# Side-chain swaps in a nanobody against a YCII-related protein

The target is a YCII-related domain-containing protein.

Target sequence: MTQYLLSVNQPDGPPPPSVDLGKVMRDVNVVIAEMKASGAWVFNGGLHPASTATVLRLQAGDVLITDGPYAEGKEHVGGLCIINAPDLDAALEWGRKLARAISLPIEVRPFQEEAED

Starting nanobody, numbered sequentially rather than by an antibody scheme: QVQLQESGGGLVQAGGSLRLSCATSTHISDINFFAWFRQAPGKEREFVAVLATTFSLTDYANSVKNRFTISRDNAKNTVYLQMNSLKPEDTAVYYCAAADDVDSTRDPDEWDNWGQGTQVTVSS

Predicted complex (target, then binder):
């Protein structure tokens, strides 16, 4: 079993007018319930908009604090899910289910290997 | 069965700001959706904003986009509506709503739990 991060990437600002959040979240909750029932679920959470982020940087011996997201761009991580899966193919299948439910890009990245098998 | 109580309404000049609060009787994490609706005299109750709690997804009516922000504080069991750059057309009674299952978030008939409302009046 390896842990995988599933990141939900979303544009800054509200979703397009054609998106029905009621149906989206019902479908997302079905996928999350399936993850929990199979024992794959570790954690999930939504993030506040990227505009609420704060960056701390070490510069010339001082830690400087700036408002806004670290990454510049029109899209940022808006939510995430952490799962256990036996391999990448299994993790990608969870990613497919989530992508169909939320209609947003899902990035699947493995965690670095832990000492346990 | 969840109890909702709005507060923070009042009289404000155009261009001003208000923050509405909606206190809940249960943990916010136990509820899937929160919304704000408003009703001006002689009009139907109209959608303002929605928050889906699982991934903190939000949506707004076009008329309030970029001026209003829905948010929450789980520790205080409170949902907020921050209203900036207020206009006379924002004058209405504002209602907080909660639901566990909503097919169309913009339809007031889909929402089961409502607060009593708080009056916001924006003078020109």
């Amino acid at each position: 079993m390896t842990q995988y991060l599933l990141s939900v990437n979303q544009p800054d600002g509200p979703p397009p007018p054609s998106v029905d959040l009621g149906k989206v979240m019902r479908d997302v909750n079905v996928v999350i319930a399936e993850m929990k029932a199979s024992g794959a679920w570790v954690f999930n959470g939504g993030l506040h908009p990227a505009s609420t982020a704060t960056v701390l940087r070490l510069q010339a011996g001082d830690v400087l604090i700036t408002d806004g997201p670290y990454a510049e761009g029109k899209e940022h991580v808006g939510g995430l899910c952490i799962i256990n899966a036996p391999d990448l193919d299994a993790a990608l299948e969870w990613g497919r289910k989530l992508a169909r439910a939320i209609s947003l890009p899902i990035e699947v990245r493995p965690f670095q290997e832990e000492a346990e098998d | 069965q969840v109890q909702l109580q709005e507060s923070g309404g009042g009289l404000v000049q155009a261009g001003g700001s208000l923050r509405l609060s909606c206190a809940t009787s249960t943990h916010i994490s136990d509820i899937n959706f929160f919304a704000w609706f408003r009703q001006a005299p002689g009009k139907e109750r109209e959608f303002v904003a929605v928050l889906a709690t699982t991934f903190s997804l939000t949506d707004y009516a076009n008329s309030v986009k970029n001026r209003f922000t829905i948010s929450r504080d789980n520790a205080k069991n409170t949902v907020y509506l921050q209203m900036n750059s207020l206009k006379p057309e924002d004058t209405a009674v504002y209602y907080c709503a909660a639901a566990d299952d909503v097919d169309s978030t913009r339809d007031p008939d889909e929402w089961d739990n409502w607060g009593q409302g708080t009056q916001v009046t924006v003078s020109s």

All structures and outcomes here come from a prediction model, not measurement, and real binding may differ.

## Step 1: T54Q, T58L, D103Y

Problem: Do T54Q and T58L in CDR2, with D103Y in CDR3, improve the starting nanobody?

Solution: The variant is expected to be a weaker binder. Neither design can be placed reliably on the target, so contacts cannot explain the difference. The starting design remains the parent, the best so far.

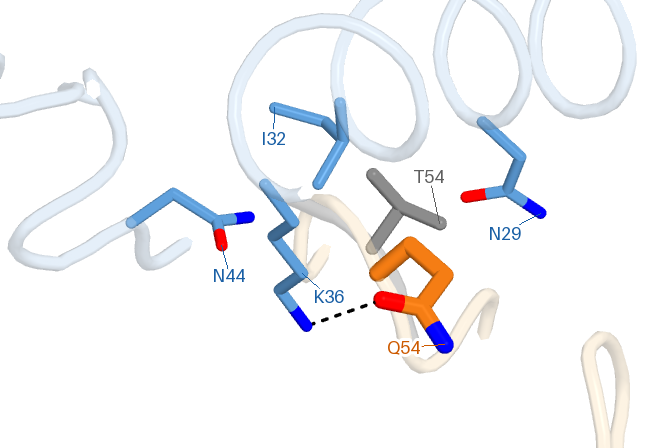
T54Q near target Asn29, Ile32 and Asn44, with the old binder overlaid on the new pose (old side chain gray, new orange, target residues blue). Here and below, any dashes link polar atoms that lie close in one sampled model; the text follows the consensus of the predictions, so the two can differ.

## Step 2: F33M

Problem: What follows from F33M in CDR1?

Solution: The nanobody is predicted to bind more tightly and becomes the parent. A credible pose emerges, with binder Met33 against Leu21 and Met25 on a target helix. Flexible methionine may fit this hydrophobic surface better than a rigid ring.

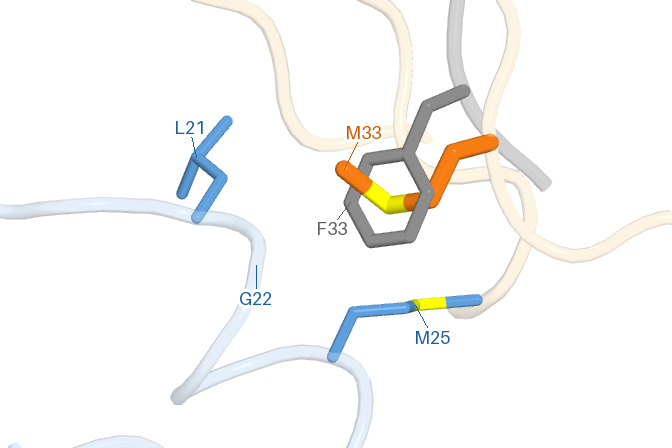
F33M beside target Leu21, Gly22 and Met25.

## Step 3: T53S, S56L, D101F

Problem: How do T53S and S56L in CDR2 fare alongside D101F in CDR3?

Solution: Binding is far less likely, by the model, and the parent stays. In the parent, Thr53 grazes target Met25, Ser56 rests on target Gly46, and Asp101 forms a salt bridge with target Arg26. The variant has no dependable pose. Losing the charge or crowding the glycine could be responsible, but neither is tested alone.

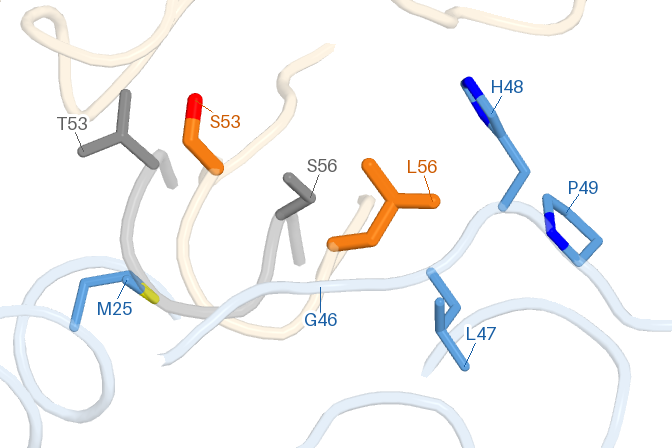
S56L and T53S with target Met25, Gly46 and Leu47.

## Step 4: F55S, S56Y, T105L

Problem: What happens with F55S and S56Y in CDR2 plus T105L in CDR3?

Solution: A much weaker binder is expected, so the swaps are dropped. The parent's Phe55 fills a largely hydrophobic pocket that includes target Val8, Val28, Leu80 and Ile102. Its Ser56 meets target Gly46, while its Thr105 touches target Leu21 and makes a backbone hydrogen bond to target Asp20. The new pose is uncertain, but serine would probably leave that pocket mostly empty.

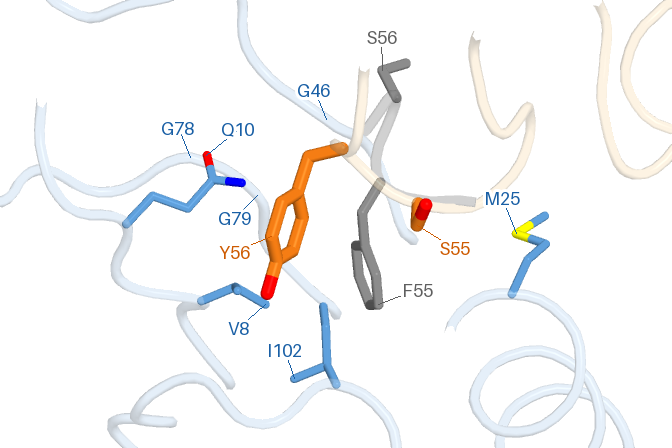
F55S and S56Y overlaid on the parent's pose, among target Val8, Gly46 and Ile102.

## Step 5: L57Y

Problem: Does L57Y in CDR2 help or hurt?

Solution: This variant is predicted to bind far more weakly and is set aside. Binder Leu57 lies against target Leu21 and Ile102, whereas tyrosine yields no convincing complex. Its ring may be too large for the space.

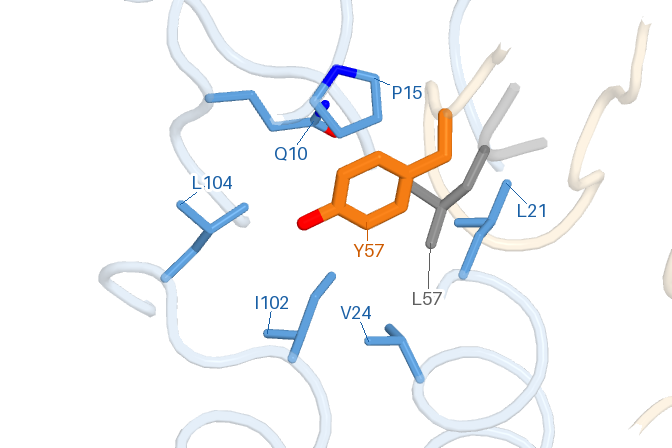
L57Y near target Leu21, Ile102 and Leu104.

## Step 6: A52L

Problem: What does A52L in CDR2 do?

Solution: By the model, it makes binding much less likely, and the parent stands. Binder Ala52 sits against target Met25, and with leucine the pose becomes unreliable. Both side chains are hydrophobic, so size is the likely difficulty.

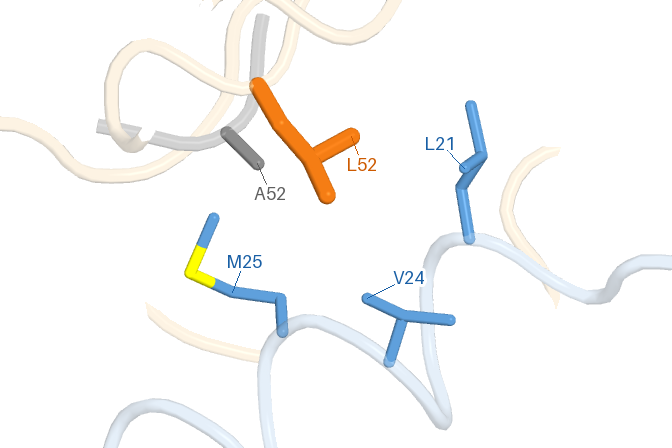
A52L beside target Leu21, Val24 and Met25.

## Step 7: L57W, T105I

Problem: How does pairing L57W in CDR2 with T105I in CDR3 turn out?

Solution: The pair is expected to give a far weaker binder and is not kept. The parent's Leu57 touches target Leu21 and Ile102, and its Thr105 engages target Asp20 and Leu21. The variant cannot be placed with confidence. Tryptophan may crowd the site as tyrosine seems to, though T105I could contribute.

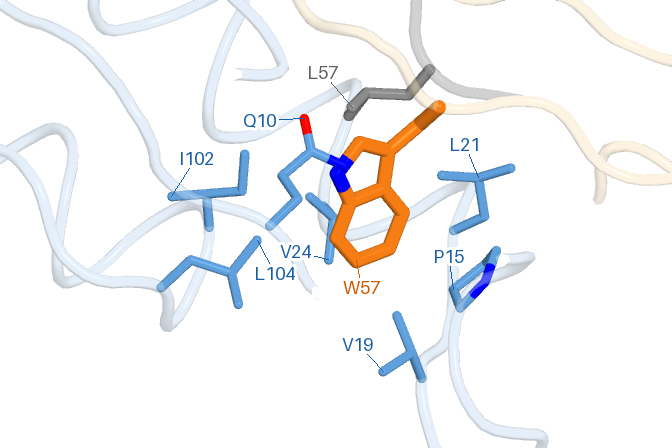
L57W among target Leu21, Val24 and Ile102.

## Step 8: M33Y, F55E, D101Y

Problem: What comes of M33Y, F55E and D101Y, one swap in each CDR?

Solution: Predicted binding is much weaker, leaving the parent in place. The swaps remove binder Met33 from the target helix, binder Phe55 from the pocket and the acid that pairs with target Arg26. No trustworthy pose remains. Burying glutamate among hydrophobic residues is probably costly, but the three effects cannot be separated.

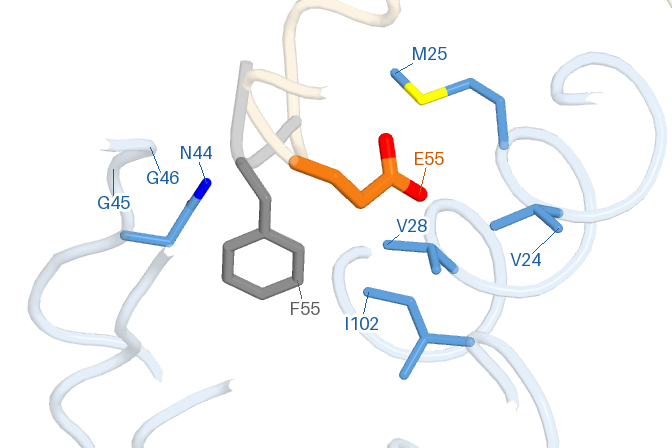
F55E overlaid on the parent's pose, near target Val28, Asn44 and Ile102.

## Step 9: N32R, D103S

Problem: Where do N32R in CDR1 and D103S in CDR3 leave the design?

Solution: It is about as likely to bind, by the model, so the parent is retained. Binder Asn32 touches target Met25 and hydrogen-bonds to target Asn29, while Arg32 only leans on the latter. Binder Ser103 merely brushes target Asp20 and Arg26, giving up a salt bridge to that arginine. Binder Thr54 also loses target Val28 and Asn29. The contacts do not explain why these losses cost so little.

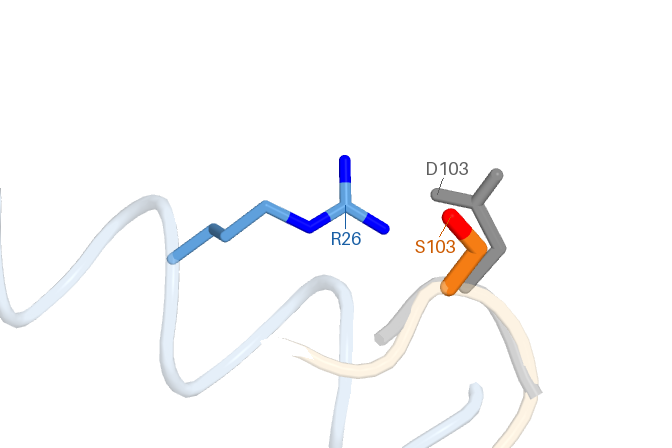
D103S beside target Arg26.

## Step 10: D103N, T105S

Problem: What is the effect of D103N and T105S, both in CDR3?

Solution: The design is expected to be a stronger binder, and both swaps carry forward. Binder Asn103 replaces the salt bridge to target Arg26 with a hydrogen bond. Binder Ser105 gives up threonine's contact with target Leu21, but keeps the backbone hydrogen bond to target Asp20 and adds another bond to it. That polar pairing may help, although neither swap is isolated. Elsewhere, binder Thr54 loses its hydrogen bond to target Asn29.

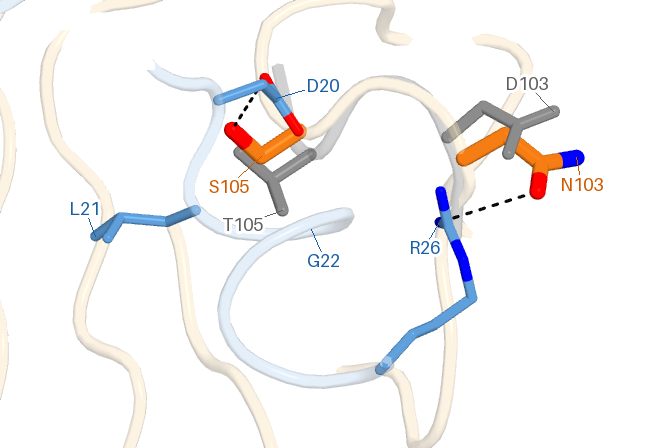
T105S and D103N with target Asp20, Leu21 and Arg26.

## Step 11: N32D, M33L, L57Q

Problem: How does the parent respond to N32D and M33L in CDR1 with L57Q in CDR2?

Solution: Tighter binding is predicted, making this the new parent. Binder Asp32 stays against target Met25 and adds a hydrogen bond to target Asn29. Binder Leu33 retains target Gly22 and Met25 but not Leu21. Binder Gln57 keeps target Leu21 and Ile102 and also reaches Leu104, perhaps because a slender, flexible chain fits where rings do not.

Elsewhere in the binder, Ala52 gains target Leu21, Asp59 gains target Pro15, and Thr54 forms a backbone-to-backbone hydrogen bond with target Gly46, while Phe55 loses target Leu98. The credit belongs to the swaps as a group.

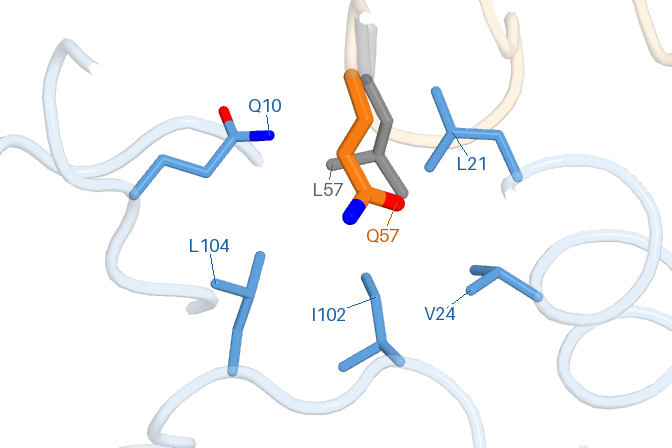
L57Q near target Leu21, Ile102 and Leu104.

## Step 12: L33K, V102A, S104F

Problem: Does L33K in CDR1, with V102A and S104F in CDR3, improve matters?

Solution: The variant is far less likely to bind, by the model, and is discarded. The parent's Leu33 lies on target Gly22 and Met25, its Val102 skims the same helix, and its Ser104 grazes target Asp20. The new pose is unresolved. Lysine's charge may suit the nonpolar patch poorly, and phenylalanine may be too bulky for the loop.

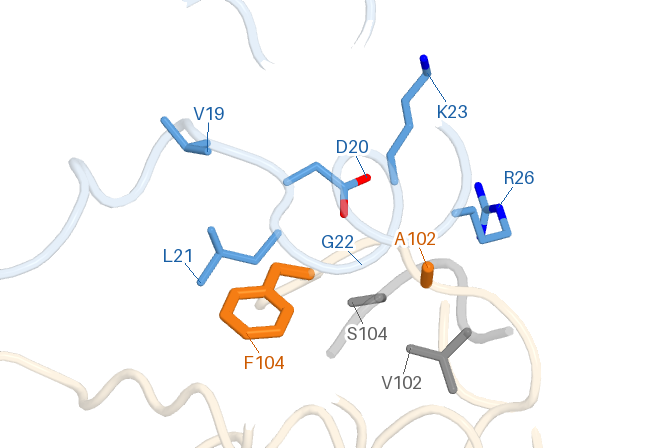
V102A and S104F near target Asp20, Lys23 and Arg26.

## Step 13: S104R

Problem: What does S104R in CDR3 do by itself?

Solution: It is predicted to make the nanobody bind much more weakly, so serine stays. Like serine, binder Arg104 only brushes target Asp20, forming no salt bridge despite the opposite charges. Binder Leu33 loses target Gly22, and binder Ala52 loses target Leu21. This suggests that a large residue at the edge can disturb packing elsewhere.

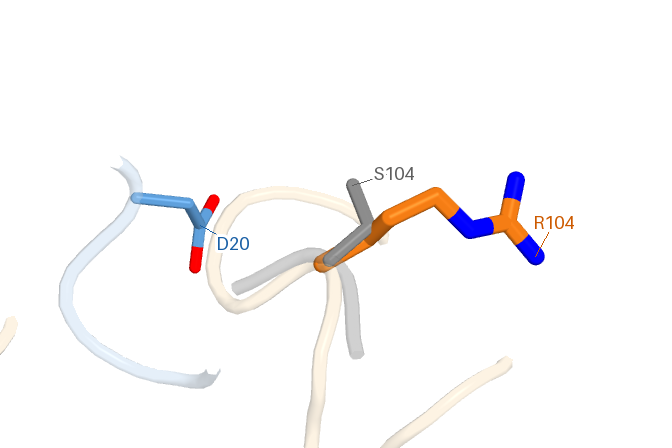
S104R beside target Asp20.

## Step 14: W111Y

Problem: How does W111Y in CDR3 compare with the parent?

Solution: A stronger binder is expected, and the swap is kept. Neither tryptophan nor tyrosine holds a steady contact with the target. Binder Ser105 gains target Leu21, while binder Leu33 loses target Met25. The contacts offer no clear explanation, though an indirect effect on loop shape is possible.

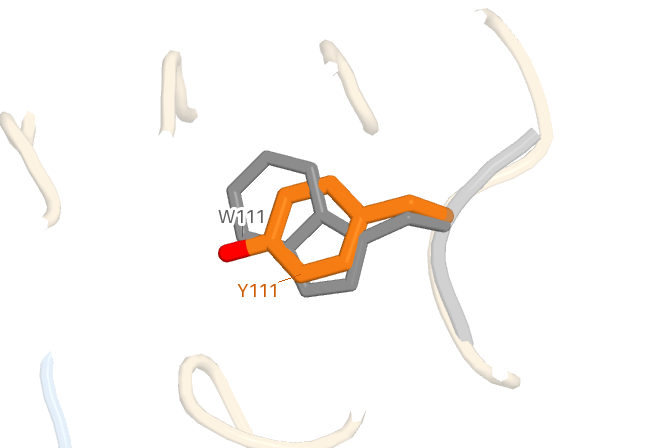
W111Y, with no target residue close enough to be drawn.

## Step 15: V102N, S104I

Problem: What results from V102N and S104I in CDR3?

Solution: The model makes binding far less likely, and the parent is unchanged. Binder Val102 only skims target Gly22, Lys23 and Arg26, and binder Ser104 hardly meets target Asp20, yet the variant lacks a reliable pose. A need for a small residue at binder position 104 would fit the phenylalanine, arginine and isoleucine results, though V102N may also matter.

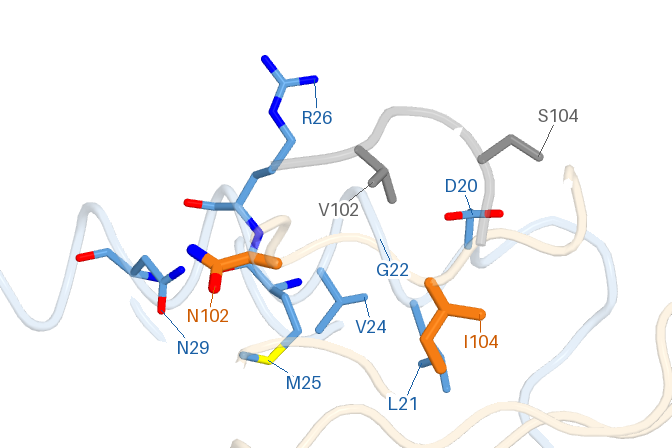
V102N and S104I overlaid on the parent's pose, near target Asp20, Gly22 and Arg26.

## Step 16: D32L, D101Y

Problem: Do D32L in CDR1 and D101Y in CDR3 help or hurt?

Solution: This is expected to be a much weaker binder, so both aspartates stay. The parent's Asp32 touches target Met25 and hydrogen-bonds to target Asn29, and its Asp101 pairs with target Arg26. The variant's placement is doubtful, plausibly because leucine cannot make that hydrogen bond and tyrosine cannot supply the charge.

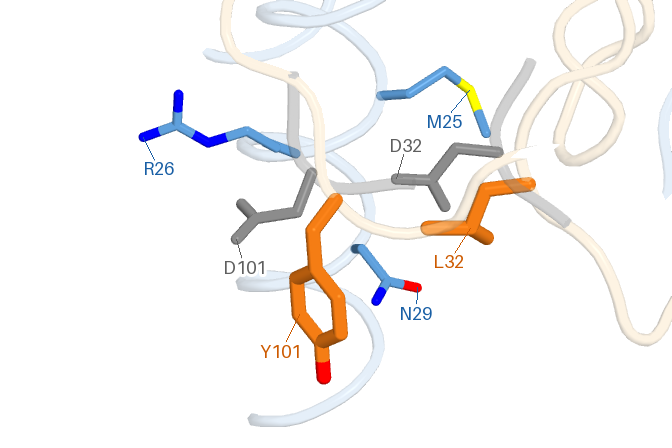
D32L and D101Y with target Met25, Arg26 and Asn29.

## Step 17: F55L

Problem: What is the outcome of F55L in CDR2?

Solution: The variant is predicted to bind more weakly and is not adopted. Binder Leu55 keeps target Val8, Gly79 and Ile102 and adds Gly78. However, it loses target Val28, Asn44, Gly45 and Leu80, along with a backbone hydrogen bond to target Gln10. Binder Thr54 also lets go of target Val28 and Gly46, and binder Gln57 of target Ile102. Leucine seems to have suitable chemistry but too little reach to fill the pocket.

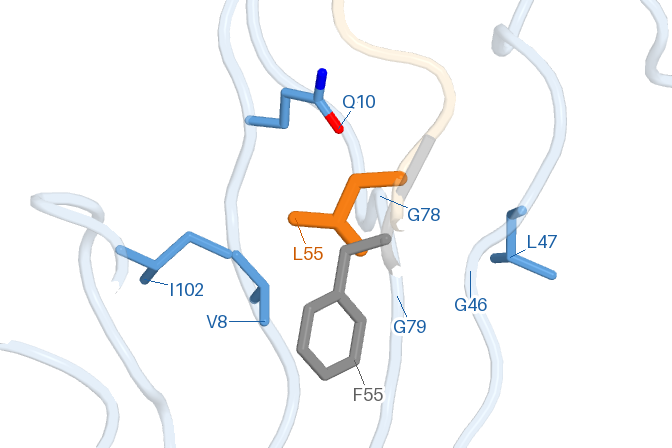
F55L among target Val8, Gln10, Gly79 and Ile102.

## Step 18: F55V, T58N, D59E

Problem: How do F55V, T58N and D59E fare together in CDR2?

Solution: Far weaker binding is predicted, and the parent holds. Binder Val55 touches target Val24, Met25, Val28 and Ile102 but no longer reaches the pocket's strands. Binder Asn58 grazes only target Leu21, where threonine also skims target Pro14 and Pro15. Binder Glu59 keeps target Leu21 but loses Pro15.

Binder Thr54 and Gln57 suffer the same losses as with F55L, and new hydrogen bonds from binder Ser56 to target Gln10 and Leu47 apparently cannot compensate. An underfilled pocket is a likely cause, though the other swaps may share the blame.

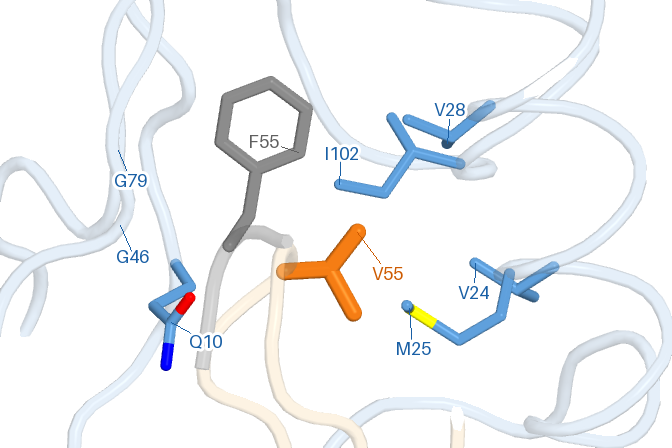
F55V near target Val24, Met25, Val28 and Ile102.

## The resulting design

The best design is the parent from step 14, carrying N32D, F33L, L57Q, D103N, T105S and W111Y relative to the start. It is expected to be a far stronger binder than the starting nanobody, with moderate confidence in the modelled interface.

Final sequence: QVQLQESGGGLVQAGGSLRLSCATSTHISDIDLFAWFRQAPGKEREFVAVLATTFSQTDYANSVKNRFTISRDNAKNTVYLQMNSLKPEDTAVYYCAAADDVNSSRDPDEYDNWGQGTQVTVSS

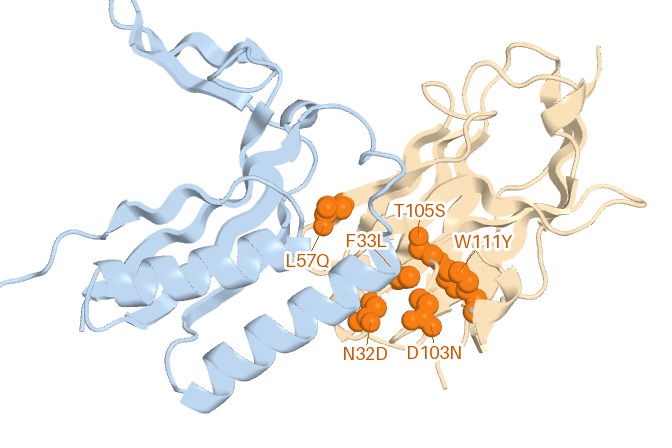
The whole final complex, with the target pale blue, the binder pale orange and side chains that differ from the start as orange spheres.

## What this target wants from a binder

The predictions favor phenylalanine at binder position 55, filling the hydrophobic pocket between the target's strands and helices, with neighboring Thr54 bonded to the backbone of target Gly46. Around target Leu21 and Met25, they favor a binder with small Ala52, methionine or leucine at 33, and leucine or glutamine at 57.

For polar contacts, the favored binder offers Asp101 and Asn103 to target Arg26, Asp32 to target Asn29, and Ser105 to target Asp20, although these preferences rest on combined swaps. Binder Tyr111 is preferred to tryptophan, apparently indirectly.

The predictions argue most clearly against shrinking binder position 55 or adding bulk at 52 or 104 or a ring at 57. Less directly, they disfavor a ring or charge at binder position 33 and loss of the acid at 101.